User: The target is a DUF3718 domain-containing protein from Pseudidiomarina: MLLLAAIGTLLPITPVSAQALSGTDELALVFCTYVRDNDSNRLRSKLRAERLRMRDIYSSVRCNDSSLIQFALRHKSYDIGRYIASSVEPEDIQASGDYEWARQHQLLDNPIGQVLRARLTQ

The starting binder is a nanobody, numbered sequentially along its chain: QVQLQESGGGLVQPGGSLRLSCAASGDLSRISLVGWYRQAPGHQRELVAVKVSRGGTNYTESVKGRFTISRDNARKMVYLQMNSLKPEDTAVYYCNALVKSPDDDDDDQYDYWGQGTQVTVSS

Predicted structure:
Amino acid sequence: MLLLAAIGTLLPITPVSAQALSGTDELALVFCTYVRDNDSNRLRSKLRAERLRMRDIYSSVRCNDSSLIQFALRHKSYDIGRYIASSVEPEDIQASGDYEWARQHQLLDNPIGQVLRARLTQ
Amino acid sequence: QVQLQESGGGLVQPGGSLRLSCAASGDLSRISLVGWYRQAPGHQRELVAVKVSRGGTNYTESVKGRFTISRDNARKMVYLQMNSLKPEDTAVYYCNALVKSPDDDDDDQYDYWGQGTQVTVSS
């Protein structure tokens, strides 16, 4: 009787797509890529080079149909996601539905989720 | 720039209590959140507690009801009160602050960390 060994590593690179509601898709793709890669230093540098702030882009950028916070949660990008979750206005977090999305996906027990919860207990 | 220095760690019996303190200095007006992380040997650093400056607090599930983060702005202190300590709470505990850039046109934030304080819970 052959035992099927489960391969514990799945290595497909998920393609990143990006949508900008009021900007170029090329710039949005760069932001999404830095979020996927947990590269907060490059995100900060890119925002500065473009003379943009996180609050200027948060509501308009989607990464694979997700907000930047949701995208960070899916990729376990906890450093950049915590930075984003602390930087944006609560109204934009609410408008994107980030807390409820994270709750429904059971993605609240991590540094991003802890910041999201803390923003709501005021 | 901000400097953080932890104190209050030590050896304690299971069920005991400790209060960690984090003295903050420098430009504290731009702190957007403070937190406590811990790192046990062979484990990644994990966020234990967070307090948002214009918001509330949150805790990792394993410490809820036992740990309390607080901030005293007048004394420039951040605290972690740890009650009902268990052996699995043994770790180096780090104070953290996320601080907004002073540049009006730049909303970057920067992490600052203390050196860490050892907490050991043993029978």

Model: All structures and binding effects discussed here are predicted by computation rather than measured in a laboratory.

User: What happens on mutating the binder's aspartate 111 to glycine?

Model: The mutation is predicted to be strongly deleterious. Asp111, in CDR3, forms a salt bridge with target Arg82. Glycine removes that charge and loosens the backbone, either of which could explain why the variant has no reliably modelled pose.

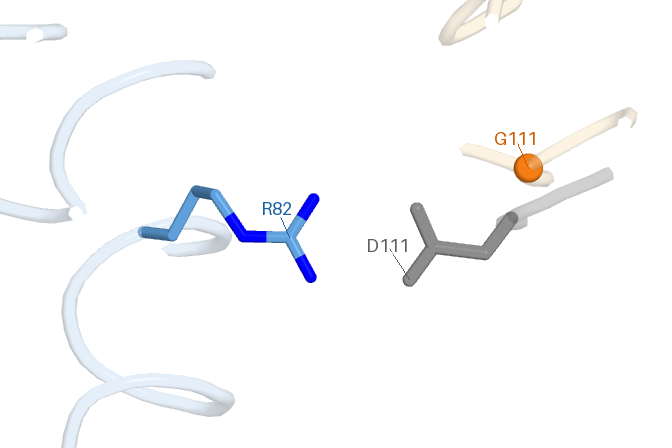
Aspartate 111 to glycine beside target Arg82, with the old side chain gray, the new residue orange and target residues blue. Dashes in these pictures mark polar contacts in a single prediction; some don't hold up in repeat predictions, and the text doesn't count them.

User: What about leucine 98 to lysine with aspartate 108 to serine?

Model: This variant scores far below the reference, still the starting design. In CDR3, Leu98 grazes target Arg82 and Ser86, while Asp108 rests against target Arg44 and pairs with Arg48. Both mutations make the loop more positive, probably a poor match for these arginines, but the variant's placement is uncertain and their effects cannot be separated.

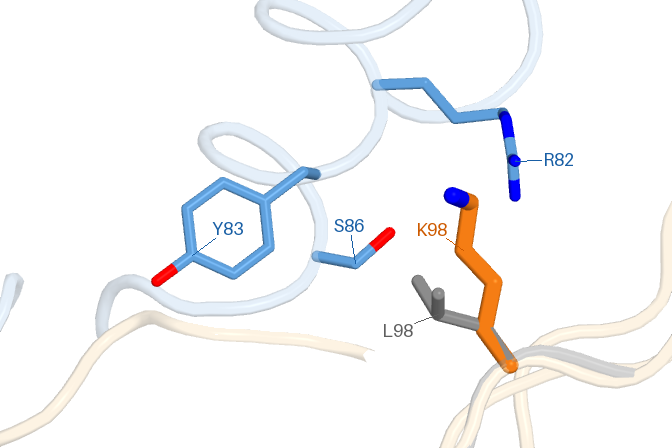
Leucine 98 to lysine near target Arg82, Tyr83 and Ser86, with the variant laid onto the reference pose.

User: And asparagine 96 to tyrosine?

Model: The calculation disfavors it. Asn96, at the base of CDR3, only brushes target Arg82. An aromatic ring may be too bulky there, though no dependable pose is available to show a clash.

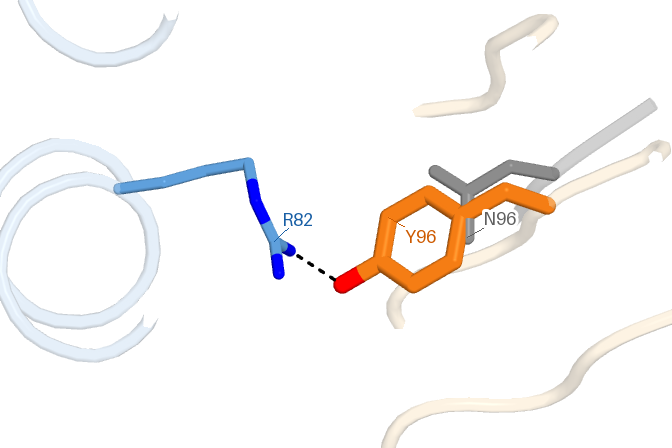
Asparagine 96 to tyrosine near target Arg82.

User: How do glycine 56 to serine and asparagine 58 to glutamine fare together?

Model: By the model, the variant is much less likely to bind. In CDR2, Gly56 makes a backbone-to-backbone hydrogen bond with target Ala118, and Asn58 lies against target Gln114 and Arg117. The variant cannot be placed with confidence. Both replacements are larger, so either might crowd this close approach.

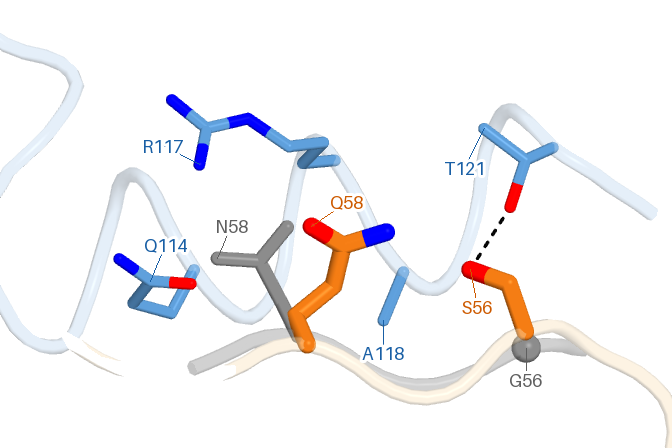
Glycine 56 to serine and asparagine 58 to glutamine, with target Gln114, Arg117, Ala118 and Thr121.

User: What about glycine 56 to asparagine with asparagine 96 to leucine?

Model: The predicted effect is strongly negative. A side chain at 56 may disturb the backbone bond to target Ala118, while Leu96 puts a nonpolar group near target Arg82. No convincing pose emerges, and neither mutation can be blamed alone.

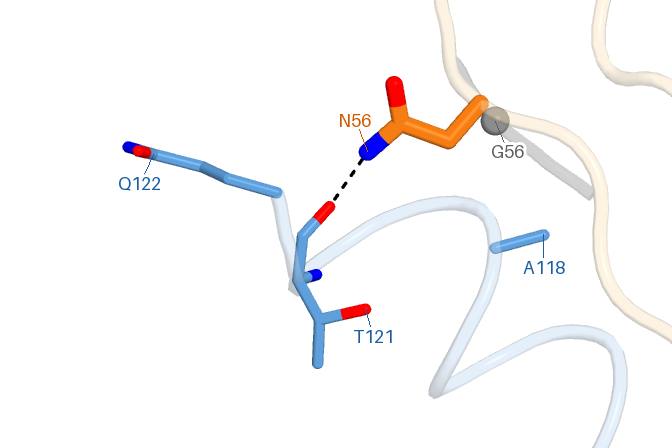
Glycine 56 to asparagine, with target Ala118, Thr121 and Gln122.

User: What does asparagine 58 to serine do?

Model: It is predicted to be beneficial, and this variant becomes the reference. Ser58 keeps the contacts with target Gln114 and Arg117, adds a hydrogen bond to Gln114 and touches Ala118. The backbone of binder Tyr59 also gains a hydrogen bond to Gln114. The shorter side chain plausibly lets CDR2 settle closer to this target helix.

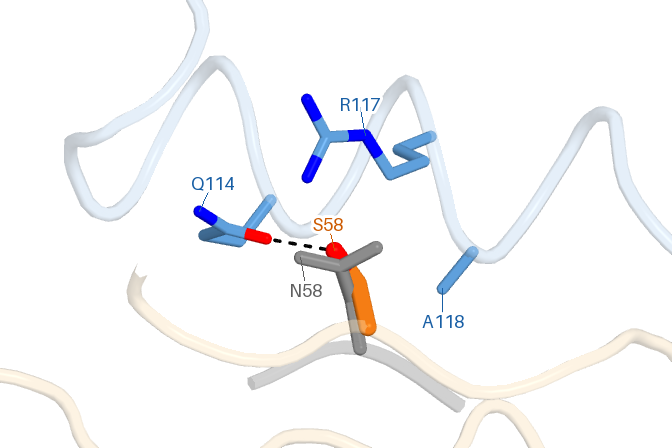
Asparagine 58 to serine, with target Gln114, Arg117 and Ala118.

User: How about serine 53 to isoleucine with glutamine 109 to glutamate?

Model: The pair scores below the reference. Binder position 53, in CDR2, has no lasting target contact with either residue. In CDR3, Glu109 keeps its backbone hydrogen bond to target Arg44 and leans on Tyr83, but loses Gln109's bonds to target Ser87 and the Ser86 backbone. Glutamate lacks glutamine's hydrogen bond donor, a plausible cause, although it is not tested alone.

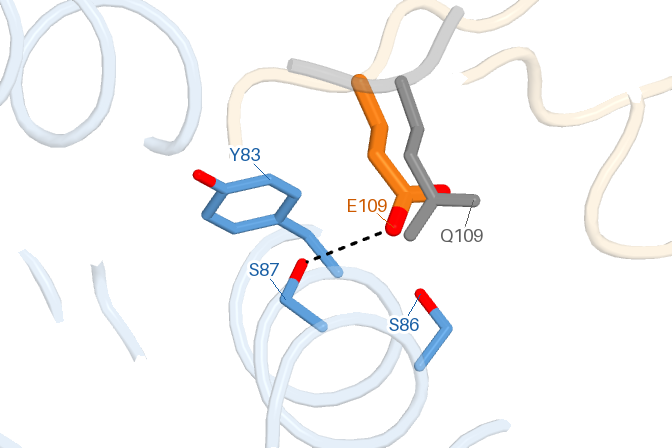
Glutamine 109 to glutamate, with target Tyr83, Ser86 and Ser87.

User: And aspartate 105 to tryptophan?

Model: The calculation favors it, so it joins the reference. Asp105, in CDR3, has no consistent partner, whereas Trp105 lies against target Arg51, Leu52 and Arg53. Its broad ring probably suits the leucine and the arginines' hydrocarbon stems. Binder Asp107 also gains a hydrogen bond to the target Arg55 backbone, while Gln109 loses its bond to target Ser87.

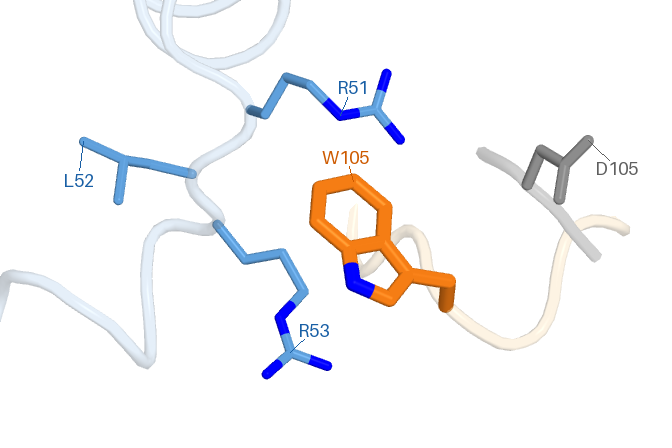
Aspartate 105 to tryptophan near target Arg51, Leu52 and Arg53, with the earlier binder laid onto the variant's pose.

User: What follows from aspartate 107 to proline?

Model: The model makes this variant far less likely to bind. Asp107 holds target Arg55 through a salt bridge and a hydrogen bond to its backbone. Pro107 instead contacts target Leu47 and Tyr83, and binder Trp105 loses its packing. The loop appears to rearrange, and Gln109's added contacts with target Tyr83 and Ser87 do not compensate.

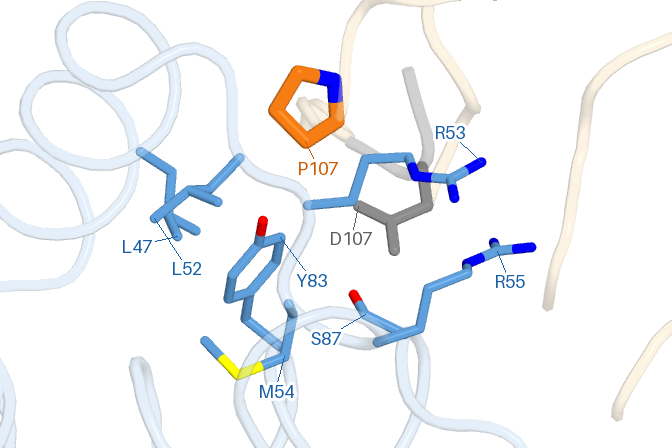
Aspartate 107 to proline, with target residues including Leu47, Arg53, Arg55 and Tyr83.

User: What about valine 52 to alanine?

Model: The predicted effect is positive, and the mutation is carried forward. Ala52, in CDR2, sits against target Ala118 and Arg119 as valine does. Elsewhere, binder Asn96 and Asp108 gain hydrogen bonds to target Arg82 and Tyr83 respectively, while framework Glu61 loses its salt bridge to target Arg117. The smaller side chain may let the nanobody seat itself differently.

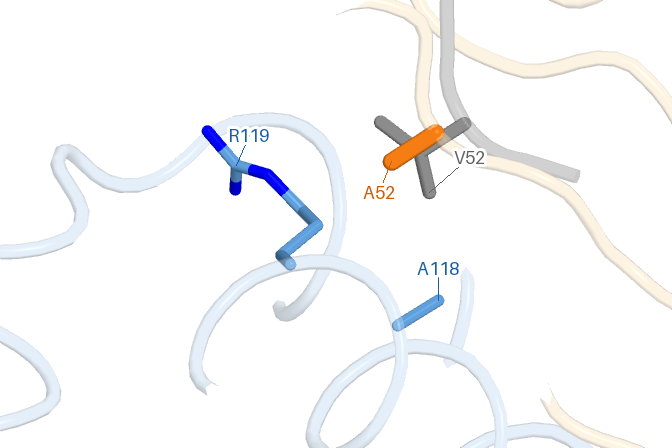
Valine 52 to alanine, with target Ala118 and Arg119.

User: How does tyrosine 110 to aspartate fare?

Model: It is predicted to be neutral, so the reference keeps tyrosine. Tyr110, in CDR3, hardly reaches target Arg44, whereas Asp110 forms a salt bridge with it. The cost of stripping water from the charges may cancel the gain.

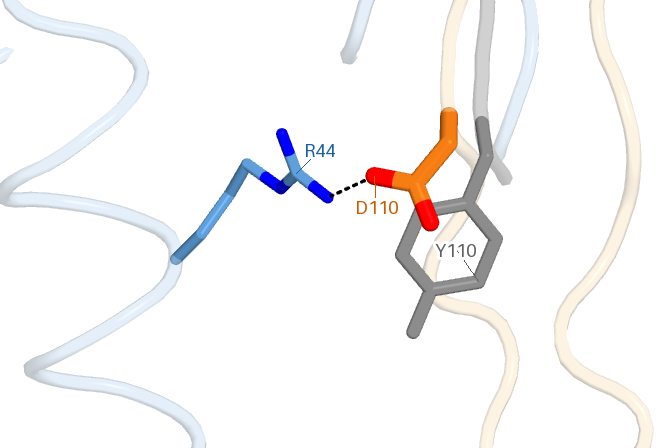
Tyrosine 110 to aspartate beside target Arg44.

User: And leucine 33 to aspartate?

Model: This is strongly disfavored by the calculation. Leu33, in CDR1, makes a hydrophobic contact with target Val115. Asp33 trades it for a salt bridge with target Arg119, and binder Gln109 gains packing against target Ser86. Covering the valine seems to matter more than adding a charge pair.

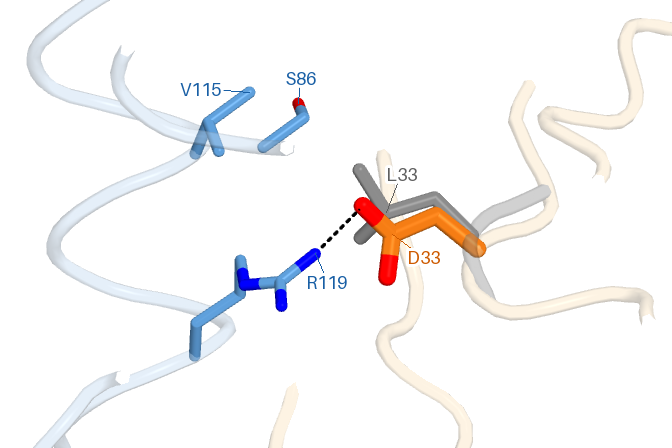
Leucine 33 to aspartate, with target Ser86, Val115 and Arg119.

User: What about serine 58 to asparagine with glutamine 109 to glutamate?

Model: The variant scores far below the reference. Ser58 hydrogen-bonds to target Gln114, and Gln109 to the target Ser86 backbone; with both replaced, no trustworthy pose is found. One mutation reverses an earlier predicted gain and the other recurs from a disfavored pair, so both may contribute.

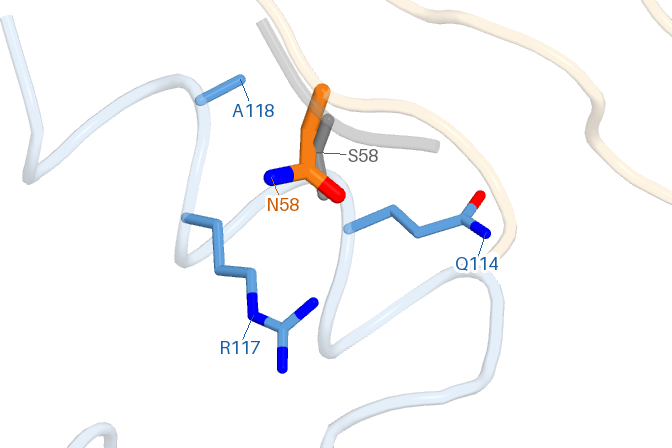
Serine 58 to asparagine, with target Gln114, Arg117 and Ala118.

User: What does lysine 100 to proline do?

Model: It is predicted to be deleterious. Neither residue at this CDR3 position keeps contact with the target, yet binder Gln109 loses its hydrogen bond to the target Ser86 backbone. Proline restricts backbone geometry and may act by reshaping the loop.

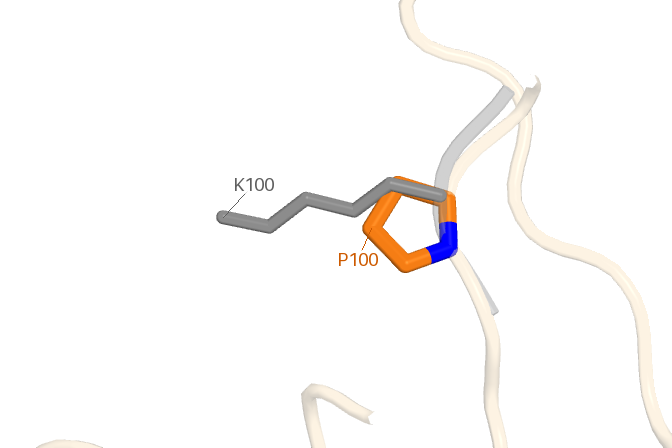
Lysine 100 to proline, with no target residue near enough to be drawn.

User: How about serine 32 to asparagine with aspartate 107 to glutamate?

Model: By the model, this variant is more likely to bind, and it becomes the reference. In CDR1, Ser32 has no stable partner, while Asn32 hydrogen-bonds to the target Ser86 backbone. The longer Glu107 forms salt bridges with both target Arg53 and Arg55, giving up aspartate's bond to the Arg55 backbone. Binder Leu33 now touches target Arg119 and Gln109 regains target Ser87, while Trp105 loses a backbone hydrogen bond to target Arg53. Either mutation, or both, could supply the gain.

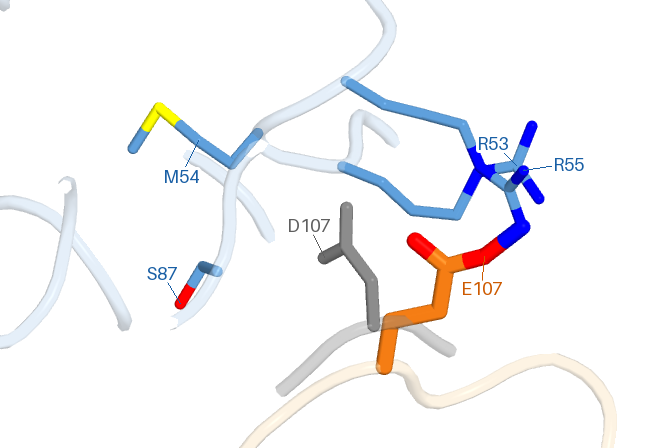
Aspartate 107 to glutamate, with target Arg53, Met54, Arg55 and Ser87.

User: And aspartate 111 to asparagine?

Model: The predicted effect is large and negative. Asn111 keeps a hydrogen bond to target Arg82 but cannot form the salt bridge. Binder Glu107 loses its pairing with target Arg53 while gaining a bond to the Met54 backbone, and binder Leu33 and Asp108 lose target Arg119 and Tyr83 respectively. Since both glycine and the similarly sized asparagine fare poorly, the charge at 111 probably matters.

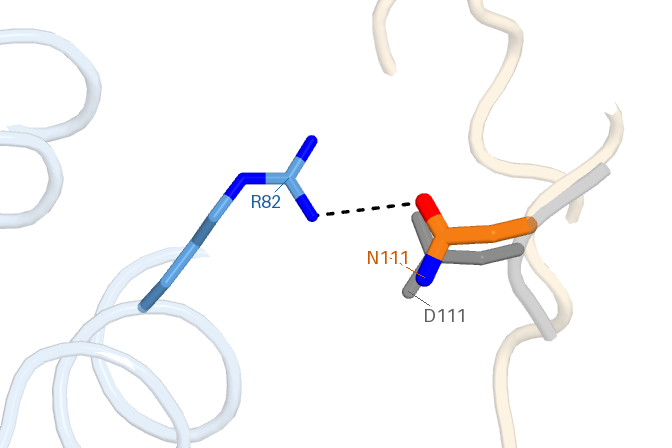
Aspartate 111 to asparagine beside target Arg82.

User: Which design comes out best, and what does this target want?

Model: The best combines serine 32 to asparagine, valine 52 to alanine, asparagine 58 to serine, aspartate 105 to tryptophan and aspartate 107 to glutamate. It scores far above the start, with a confidently predicted interface.

Its sequence is: QVQLQESGGGLVQPGGSLRLSCAASGDLSRINLVGWYRQAPGHQRELVAVKASRGGTSYTESVKGRFTISRDNARKMVYLQMNSLKPEDTAVYYCNALVKSPDDWDEDQYDYWGQGTQVTVSS

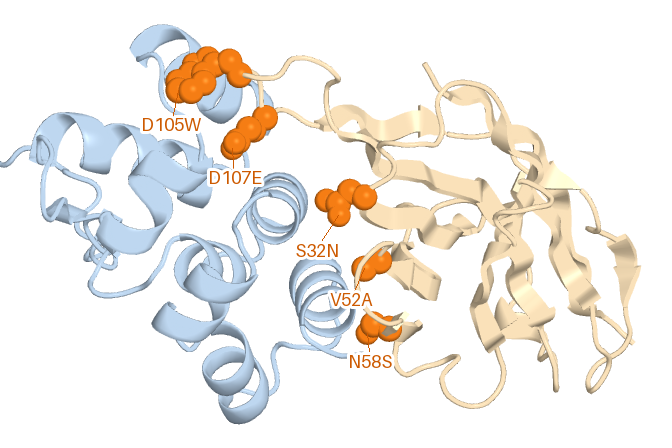
The whole final complex, with the target pale blue, the binder pale orange and side chains that differ from the start as orange spheres.

The predictions favor acidic CDR3 side chains facing the target's arginines: Asp111 at Arg82, Glu107 at Arg53 and Arg55, and Asp108 at Arg44 and Arg48. Neutral amides at binder positions 32 and 109 supply hydrogen bonds around target Ser86 and Ser87. Tryptophan is favored over aspartate at 105, although its packing is not among the final design's main contacts.

Along the target helix bearing Gln114 to Arg119, the predictions favor small CDR2 residues, namely Ala52, Gly56 and Ser58, alongside a hydrophobic Leu33 over target Val115.

They disfavor neutralizing Asp111, placing proline at 100 or 107, and making position 33 acidic. Larger residues at 56 and 58, and bulky or nonpolar ones at 96, also look risky, though that evidence comes mostly from paired mutations. Even on this arginine-rich surface, a new salt bridge does not by itself improve predicted binding.